Reading an antibody interface with the molybdopterin synthase sulfur carrier subunit

The starting design is an antibody Fv that sits against a helix and its flanking segments on the molybdopterin synthase sulfur carrier subunit from Actinomycetes. All structures and binding effects here are computed by a model, not measured.

Target: MQVIRVHYWAAARSAAGVAEEDVDVPGPVTLADLRADLVRRHPESDRLADVIKVCSVVIGDRPVSSSDPGSVLVEPGDTVEFLPPFAGG

Starting design: VH: QVQLVQSGAEVKKPGASVKVSCKGSGYTFTNYYMHWVRQAPGQRLEWIGEIDPEKGAKKYNQKFKGRVTLTVDISASTAYMELSSLRSEDTAVYYCARDPRFGPQKLDIWGQGTLVTVSS VL: DVVMTQSPLSLPVTPGEPASISCRSSQSIDDLDDYNYLNWYLQKPGQSPQLLIYGISNRASGVPDRFSGSGSGTDFTLKISRVEAEDVGVYYCMQHGIKSSTFGQGTKVEIK

Modelled complex:
Amino acid sequence: MQVIRVHYWAAARSAAGVAEEDVDVPGPVTLADLRADLVRRHPESDRLADVIKVCSVVIGDRPVSSSDPGSVLVEPGDTVEFLPPFAGG
Amino acid sequence: QVQLVQSGAEVKKPGASVKVSCKGSGYTFTNYYMHWVRQAPGQRLEWIGEIDPEKGAKKYNQKFKGRVTLTVDISASTAYMELSSLRSEDTAVYYCARDPRFGPQKLDIWGQGTLVTVSS
Amino acid sequence: DVVMTQSPLSLPVTPGEPASISCRSSQSIDDLDDYNYLNWYLQKPGQSPQLLIYGISNRASGVPDRFSGSGSGTDFTLKISRVEAEDVGVYYCMQHGIKSSTFGQGTKVEIK
């Protein structure tokens, strides 16, 4: 079983209702697909979709600089951190 | 070979319930959301809802919320749709269709459809 | 609450001629970043629907290259460059969103 670890911080943690979760994956997935799956897993949340859209993302120890999450791959074994902007951005 | 095979046609009276099954084979059942879509005679396709077979999370078309229940039996690779308080307007063909948890090809494989007839 | 509106609802075509079907959404269909959730399905007479185009413009496996999709925001188009007899049926656009999925009314393509 291949797994990506997800950590939610601050407003993202509140929106998700958990600090972290593991996501079973068939192999490498795009950040866009990962975001979509995370929102679908939390249908009770009114806010997660909006909050996660504006988060800075760190994969492992590397911040994501791409403006196209469909071009960013997340590998099994990676940890993905969602960090909402500090007040004002 | 990937298949979705649905239960057979049903005839019901108004006020009854119907439960339609959809058995998936040839793929890993929990890697795909299962959707339900219906089509009344001569009408458009109408989305009913979806279920995440891994986590049990569900989404429903608001029109059906309160009357529809989606469930799964993972060990049997089977999804179920139960529709209660049936009306004549619920006469339709009911389809299941899978949706990859990851990947963009939504509703890539459909079941053969199950005709549900509601009549007095 | 996204409403998908197709035009035309009926499209008689001559074999060998191009055809074009329009789909308009009541809201932008972008759900997360640039991920595209607009698909097209063909339901041939007496059959289950089949996936034709996904993510606005990508052909599903086995779909001939005479089919193409395009569009953005609220306006989307399916084109058939040369209609063949096997292309008859009802074409549906569908939006897949985080909260719900909705189909257009369908466009019935017939040979005239």
């Amino acid at each position: 079983m291949q797994v990506i670890r997800v950590h939610y911080w601050a407003a993202a943690r509140s929106a998700a209702g958990v600090a972290e979760e593991d996501v079973d994956v068939p192999g490498p997935v795009t950040l866009a697909d990962l975001r979509a799956d995370l929102v679908r897993r939390h249908p009770e949340s009114d806010r997660l979709a909006d909050v996660i859209k504006v988060c800075s993302v760190v994969i492992g120890d590397r911040p994501v600089s791409s403006s196209d999450p469909g071009s960013v791959l997340v590998e099994p074994g990676d940890t993905v951190e969602f960090l909402p902007p500090f007040a004002g951005g | 070979q990937v298949q979705l095979v649905q239960s057979g046609a049903e005839v019901k009276k108004p006020g009854a319930s119907v439960k339609v099954s959809c058995k998936g084979s040839g793929y890993t059942f929990t890697n795909y959301y299962m959707h339900w879509v219906r089509q009344a005679p001569g009408q458009r396709l109408e989305w009913i809802g979806e279920i995440d077979p891994e986590k049990g999370a569900k989404k429903y078309n608001q029109k059906f919320k309160g009357r529809v229940t989606l469930t799964v039996d993972i060990s049997a690779s089977t999804a179920y749709m139960e529709l209660s308080s049936l009306r004549s307007e619920d006469t339709a063909v009911y389809y299941c269709a899978r949706d990859p948890r990851f990947g963009p090809q939504k509703l890539d494989i459909w079941g053969q459809g199950t005709l549900v007839t509601v009549s007095s | 609450d996204v409403v998908m509106t197709q035009s035309p609802l009926s499209l008689p075509v001559t074999p060998g001629e191009p055809a074009s079907i329009s789909c308009r959404s009541s809201q932008s269909i972008d759900d997360l970043d640039d991920y595209n959730y607009l698909n097209w399905y063909l339901q041939k007479p007496g059959q289950s629907p089949q996936l034709l185009i996904y993510g606005i413009s990508n052909r599903a496996s086995g779909v001939p290259d005479r089919f193409s999709g395009s569009g953005s925001g609220t306006d989307f188009t399916l084109k058939i460059s040369r209609v063949e007899a096997e292309d008859v049926g009802v074409y549906y656009c569908m939006q897949h969103g985080i909260k719900s999925s909705t189909f257009g009314q369908g466009t019935k393509v017939e040979i005239k």

Binder residues are marked HC (heavy chain) or LC (light chain), and unmarked residues are the target's. Numbering runs sequentially along each chain.

On the helix, R40 lies against HC Y33 and forms salt bridges with HC E50 and HC D99. D37 hydrogen-bonds to HC Y33 and pairs with HC R101, while HC F102 lies between the helix and the preceding loop. LC I98 rests on V39. Each mutant is compared with the parent sequence, the best design so far.

Problem: What does HC D52E do in CDR-H2?

Solution: Predicted binding is stronger, and the replacement enters the parent sequence. Aspartate has no steady target contact, whereas glutamate just reaches R41, and HC A57 also settles against R41. The extra methylene probably brings the acid nearer that positive side chain.

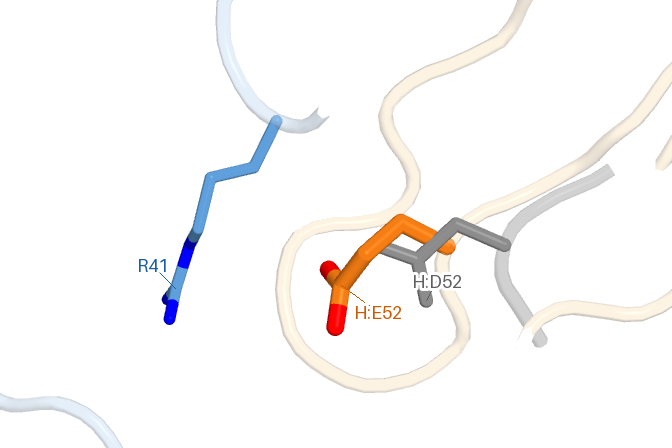
HC D52E beside target R41, with the old side chain gray, the new one orange and the target's residues blue. Only one of the repeated predictions is pictured each time, with dashes for its possible hydrogen bonds; only those that persist from model to model count as bonds in the text.

Problem: How does HC Y33W fare in CDR-H1?

Solution: Predicted affinity is about the same, so the parent sequence stays. Tryptophan still lies against R40 but gives up the hydrogen bond to D37. A new one from HC H35 to R40 may compensate.

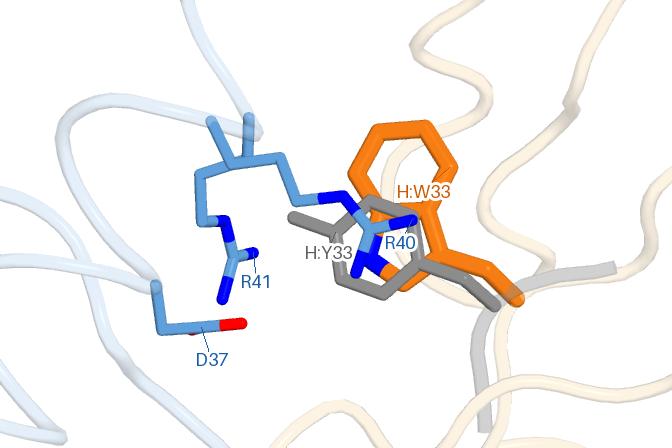
HC Y33W with target D37, R40 and R41.

Problem: What follows from LC L32I in CDR-L1?

Solution: Predicted binding is essentially unchanged, and leucine stays. In the parent sequence it touches R35, V39, A49 and K53, while isoleucine holds no lasting contact. That packing apparently contributes little.

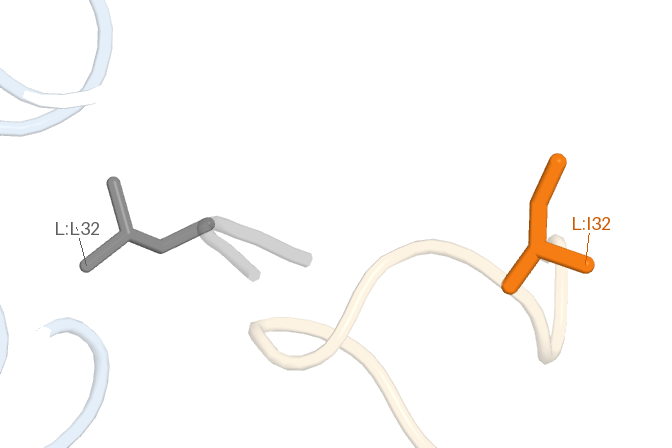
LC L32I, with the old binder laid onto the new pose.

Problem: What is the effect of HC K58A in CDR-H2?

Solution: The mutant is more likely to bind, by the model, and becomes the parent sequence. Either residue only grazes P43, so the benefit seems indirect. HC Y33 gains a hydrogen bond to the D37 backbone, HC E52 closes against R41, and LC D34 meets K53.

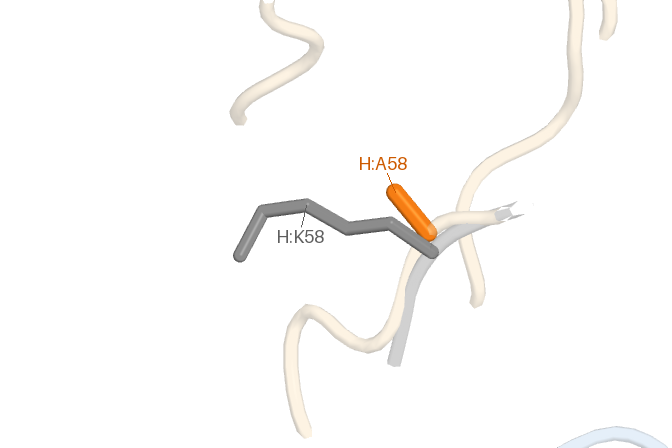
HC K58A, with no target residue near enough to draw.

Problem: How does HC R101H in CDR-H3 compare?

Solution: Predicted affinity is far lower. Histidine hydrogen-bonds to D37 and touches R41, but arginine's salt bridge to D37 is gone. That charge pair seems to outweigh the cost of placing arginine near the like-charged R41.

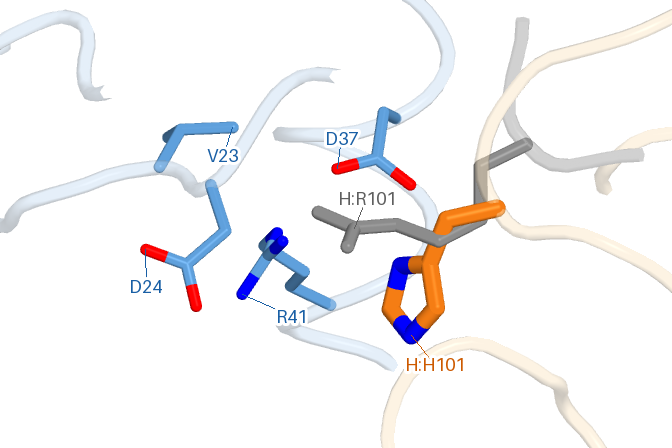
HC R101H with target V23, D24, D37 and R41.

Problem: What happens with HC A57W in CDR-H2?

Solution: Predicted binding is much weaker. Alanine touches P43, and tryptophan reaches R41 too, but R41 loses its packing with HC E52 and its salt bridge with HC E54. The bulky ring probably disrupts these neighbouring contacts.

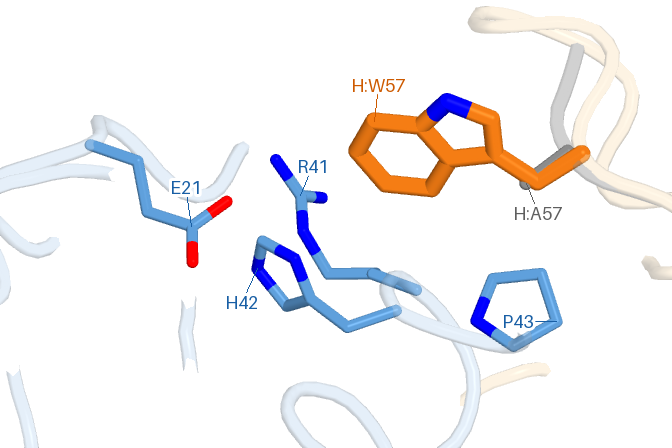
HC A57W with target E21, R41, H42 and P43.

Problem: Does HC K55Q, in the same loop, change anything?

Solution: The mutant is less likely to bind, by the model. Lysine lies against R41 despite their shared charge, while glutamine only brushes E21 and R41. The lost packing may matter more than the relieved repulsion.

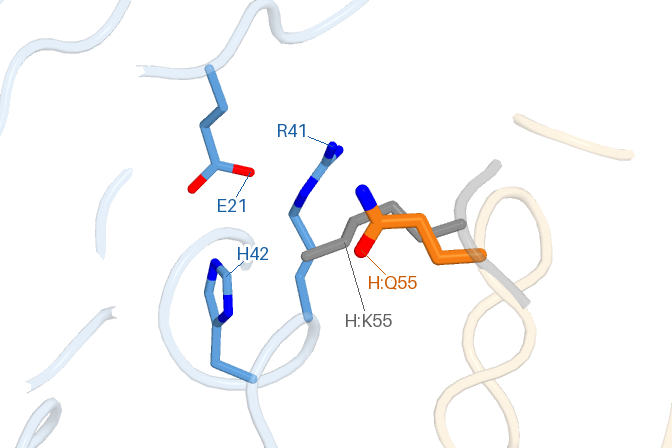
HC K55Q with target E21, R41 and H42.

Problem: What does HC Y33K do?

Solution: Predicted affinity is far lower. Tyrosine hydrogen-bonds to D37 and leans on R40, but with lysine the model cannot place the binder reliably. Since tryptophan is tolerated, a positive charge beside R40 is a plausible cause.

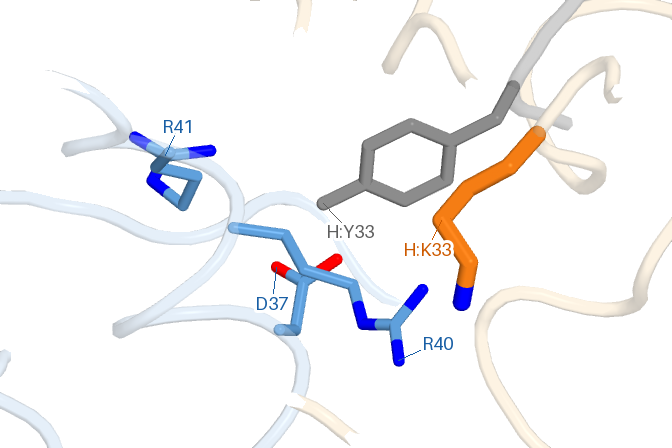
HC Y33K with target D37, R40 and R41.

Problem: How does HC E54D fare in CDR-H2?

Solution: Predicted binding is weaker. Glutamate touches D24 and forms a salt bridge with R41. Aspartate loses both contacts yet remains near the negative D24, which suggests that the shorter acid keeps the repulsion without reaching its partner.

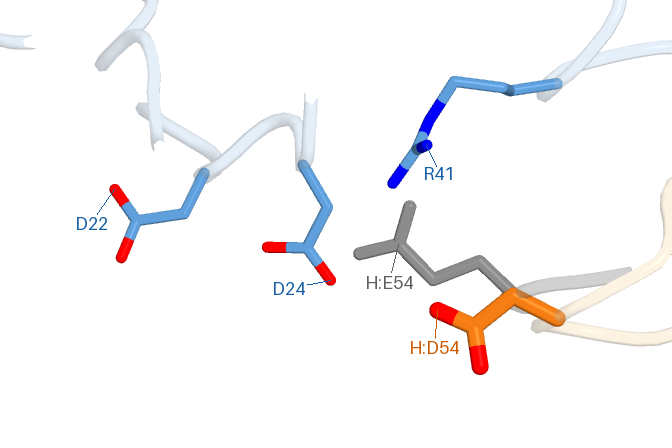
HC E54D with target D22, D24 and R41.

Problem: What comes of HC E52D, a return to the starting residue?

Solution: Predicted affinity is lower, so glutamate stays. Its packing against R41 disappears, and aspartate finds no stable partner. Side-chain reach again appears to matter, now with HC A58 present.

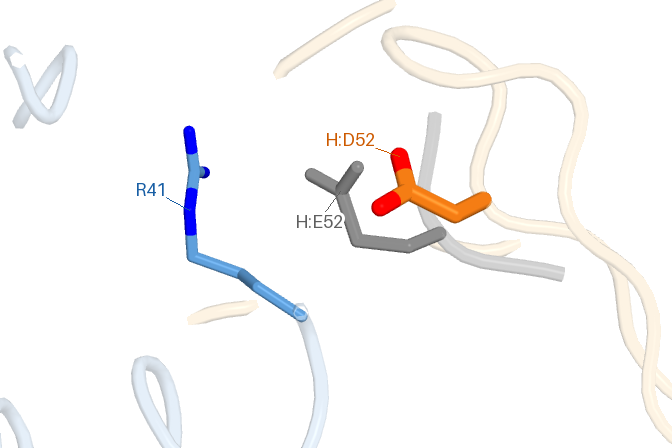
HC E52D beside target R41.

Problem: What is the effect of HC H35D in CDR-H1?

Solution: The mutant is far less likely to bind, by the model. Both residues merely skim R40. HC Y33 loses its bond to the D37 backbone and LC D34 leaves K53, while the HC P100 backbone gains a bond to R40. These shifts do not explain so large a drop.

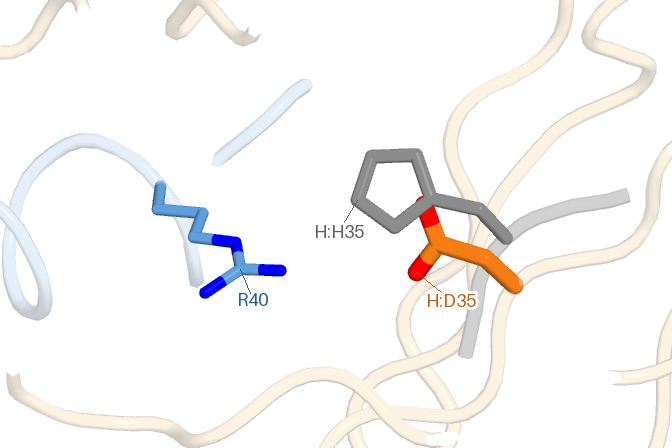
HC H35D beside target R40.

Problem: How does HC Y33Q compare?

Solution: Predicted binding is about level, and tyrosine stays. Glutamine trades the hydrogen bonds with D37 for one to R40 and still lies against that arginine. An aromatic ring therefore seems optional, as all three uncharged residues tried here perform similarly.

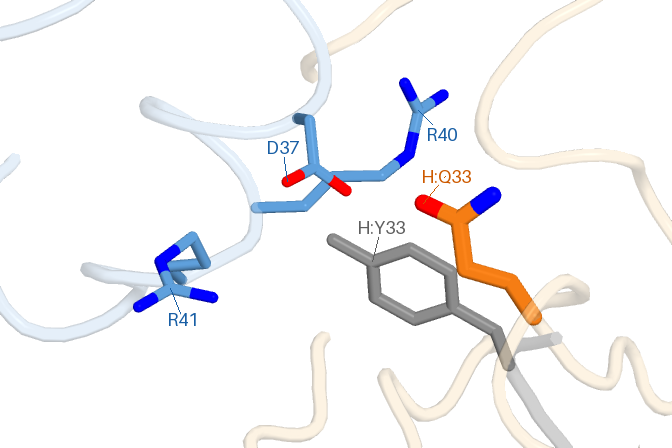
HC Y33Q with target D37, R40 and R41.

Problem: What happens with HC R101P?

Solution: Predicted binding is much weaker, and the model finds no dependable arrangement for the complex. Proline cannot replace the salt bridge to D37, and its ring may also distort CDR-H3.

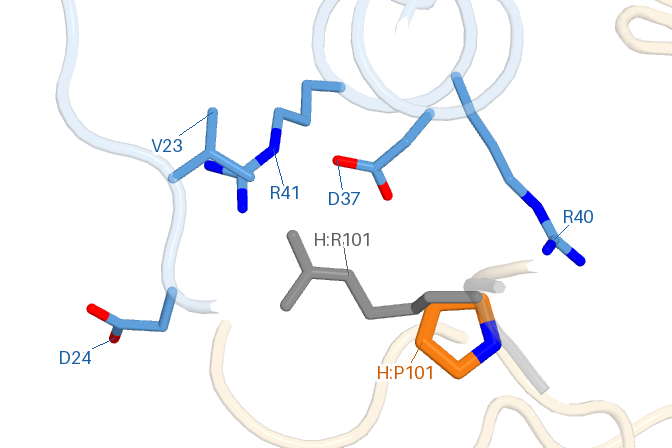
HC R101P with target V23, D24, D37, R40 and R41.

Problem: What follows from LC I98Q in CDR-L3?

Solution: Predicted affinity is lower. Both side chains touch V39, though HC Y33 loses its bond to the D37 backbone in the mutant. A polar amide is probably a poorer partner for valine than isoleucine's hydrocarbon.

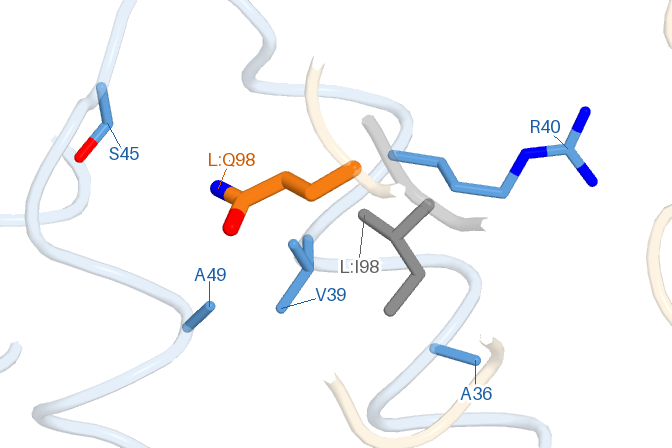
LC I98Q with target A36, V39, R40, S45 and A49.

Problem: What does HC D99M do in CDR-H3?

Solution: Predicted binding is much stronger, and the replacement joins the parent sequence. Methionine gives up the salt bridge to R40 and hardly contacts it. Elsewhere, HC N31 meets P26, HC E54 hydrogen-bonds to the D24 backbone, and HC K106 no longer sits near the like-charged R40, although HC Y33 and HC R101 lose some contact with D37. The gain may come from this rearrangement, or from avoiding the cost of burying an acid.

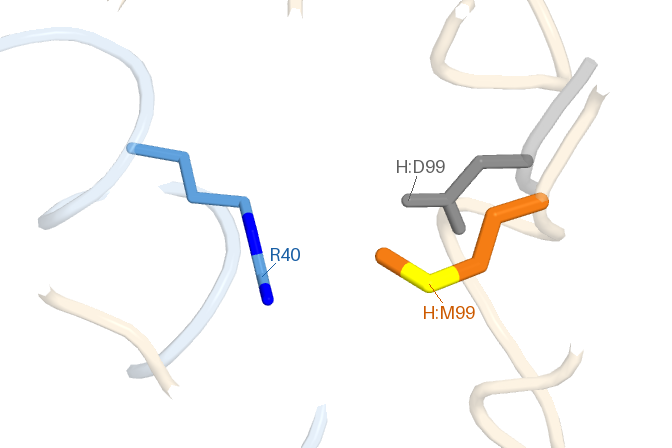
HC D99M beside target R40.

Problem: How does HC R101G fare?

Solution: The mutant is far less likely to bind, by the model, and its placement on the target is uncertain. Glycine removes the side chain that pairs with D37. As with histidine and proline, losing that salt bridge is the likely cause.

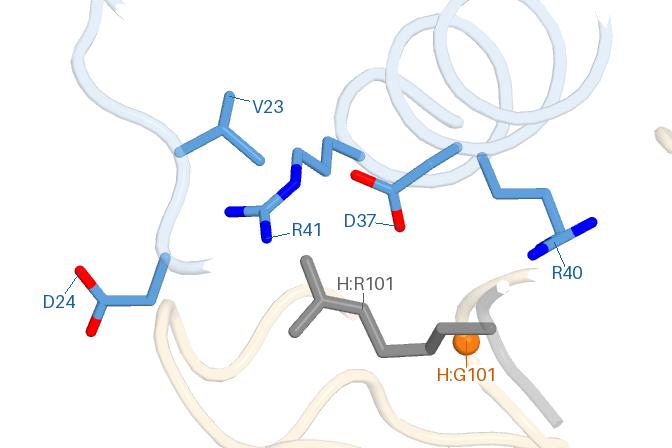
HC R101G with target V23, D24, D37, R40 and R41.

Problem: What is the effect of HC G103I in CDR-H3?

Solution: Predicted affinity is much lower. The glycine backbone hydrogen-bonds to the target's D33, whereas isoleucine makes only glancing contact there. A branched side chain may prevent the close approach or backbone turn that this bond needs.

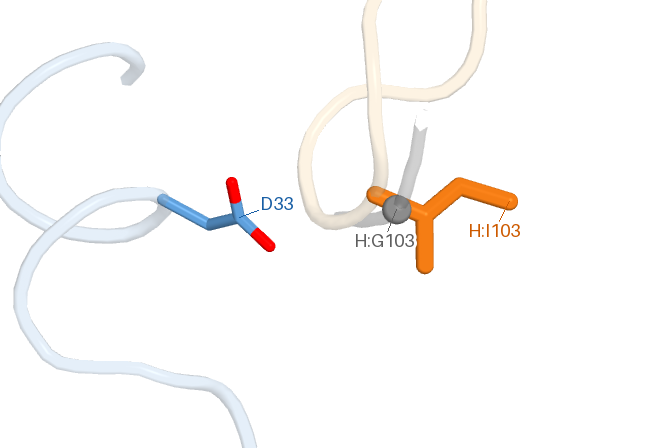
HC G103I beside target D33.

Problem: What happens with HC F102I, in the same loop?

Solution: Predicted binding is far weaker. Phenylalanine covers V25, P26, V29, D33 and D37, while isoleucine yields no trustworthy model of the complex. Hydrophobicity alone seems insufficient, and the broad ring is probably needed to span this patch.

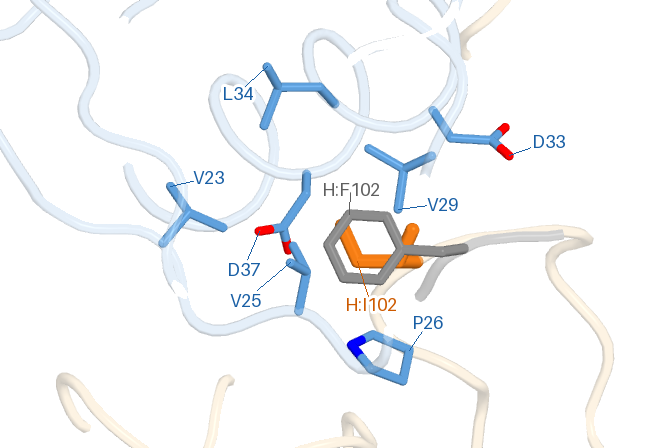
HC F102I with target V23, V25, P26, V29, D33, L34 and D37.

The best design overall carries HC D52E/K58A/D99M. Its predicted affinity is far higher than that of the starting design, and its interface is modelled with confidence.

Final design: VH: QVQLVQSGAEVKKPGASVKVSCKGSGYTFTNYYMHWVRQAPGQRLEWIGEIEPEKGAAKYNQKFKGRVTLTVDISASTAYMELSSLRSEDTAVYYCARMPRFGPQKLDIWGQGTLVTVSS VL: DVVMTQSPLSLPVTPGEPASISCRSSQSIDDLDDYNYLNWYLQKPGQSPQLLIYGISNRASGVPDRFSGSGSGTDFTLKISRVEAEDVGVYYCMQHGIKSSTFGQGTKVEIK

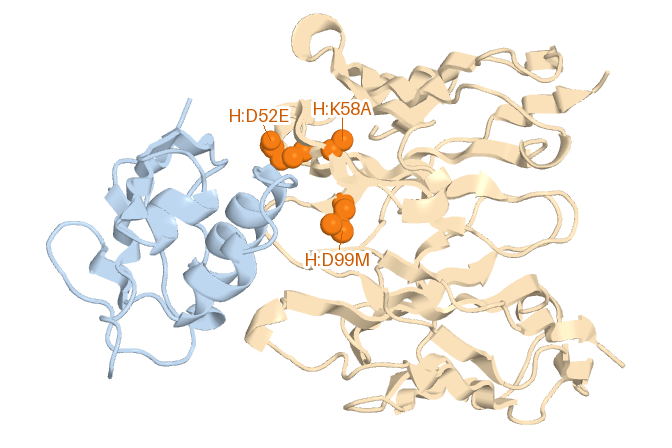
The whole final complex, with the target pale blue, the binder pale orange and the HC D52E/K58A/D99M side chains as orange spheres.

Against this target, the predictions favor a CDR-H3 with arginine at HC 101 to pair with D37, phenylalanine at HC 102 to cover the patch around V25, P26 and V29, and glycine at HC 103 for a backbone bond to D33. Around R41 they favor long side chains, namely glutamate at HC 52 and HC 54 and lysine at HC 55, with small alanines at HC 57 and HC 58. Near R40, which keeps its salt bridge to HC E50, they prefer an uncharged residue at HC 33 and methionine over aspartate at HC 99. V39 is better matched by a hydrophobic residue at LC 98.

The predictions argue against shortening the glutamates at HC 52 and HC 54, crowding HC 57 with a large ring, placing lysine at HC 33 or aspartate at HC 35, and disturbing HC R101, HC F102 or HC G103.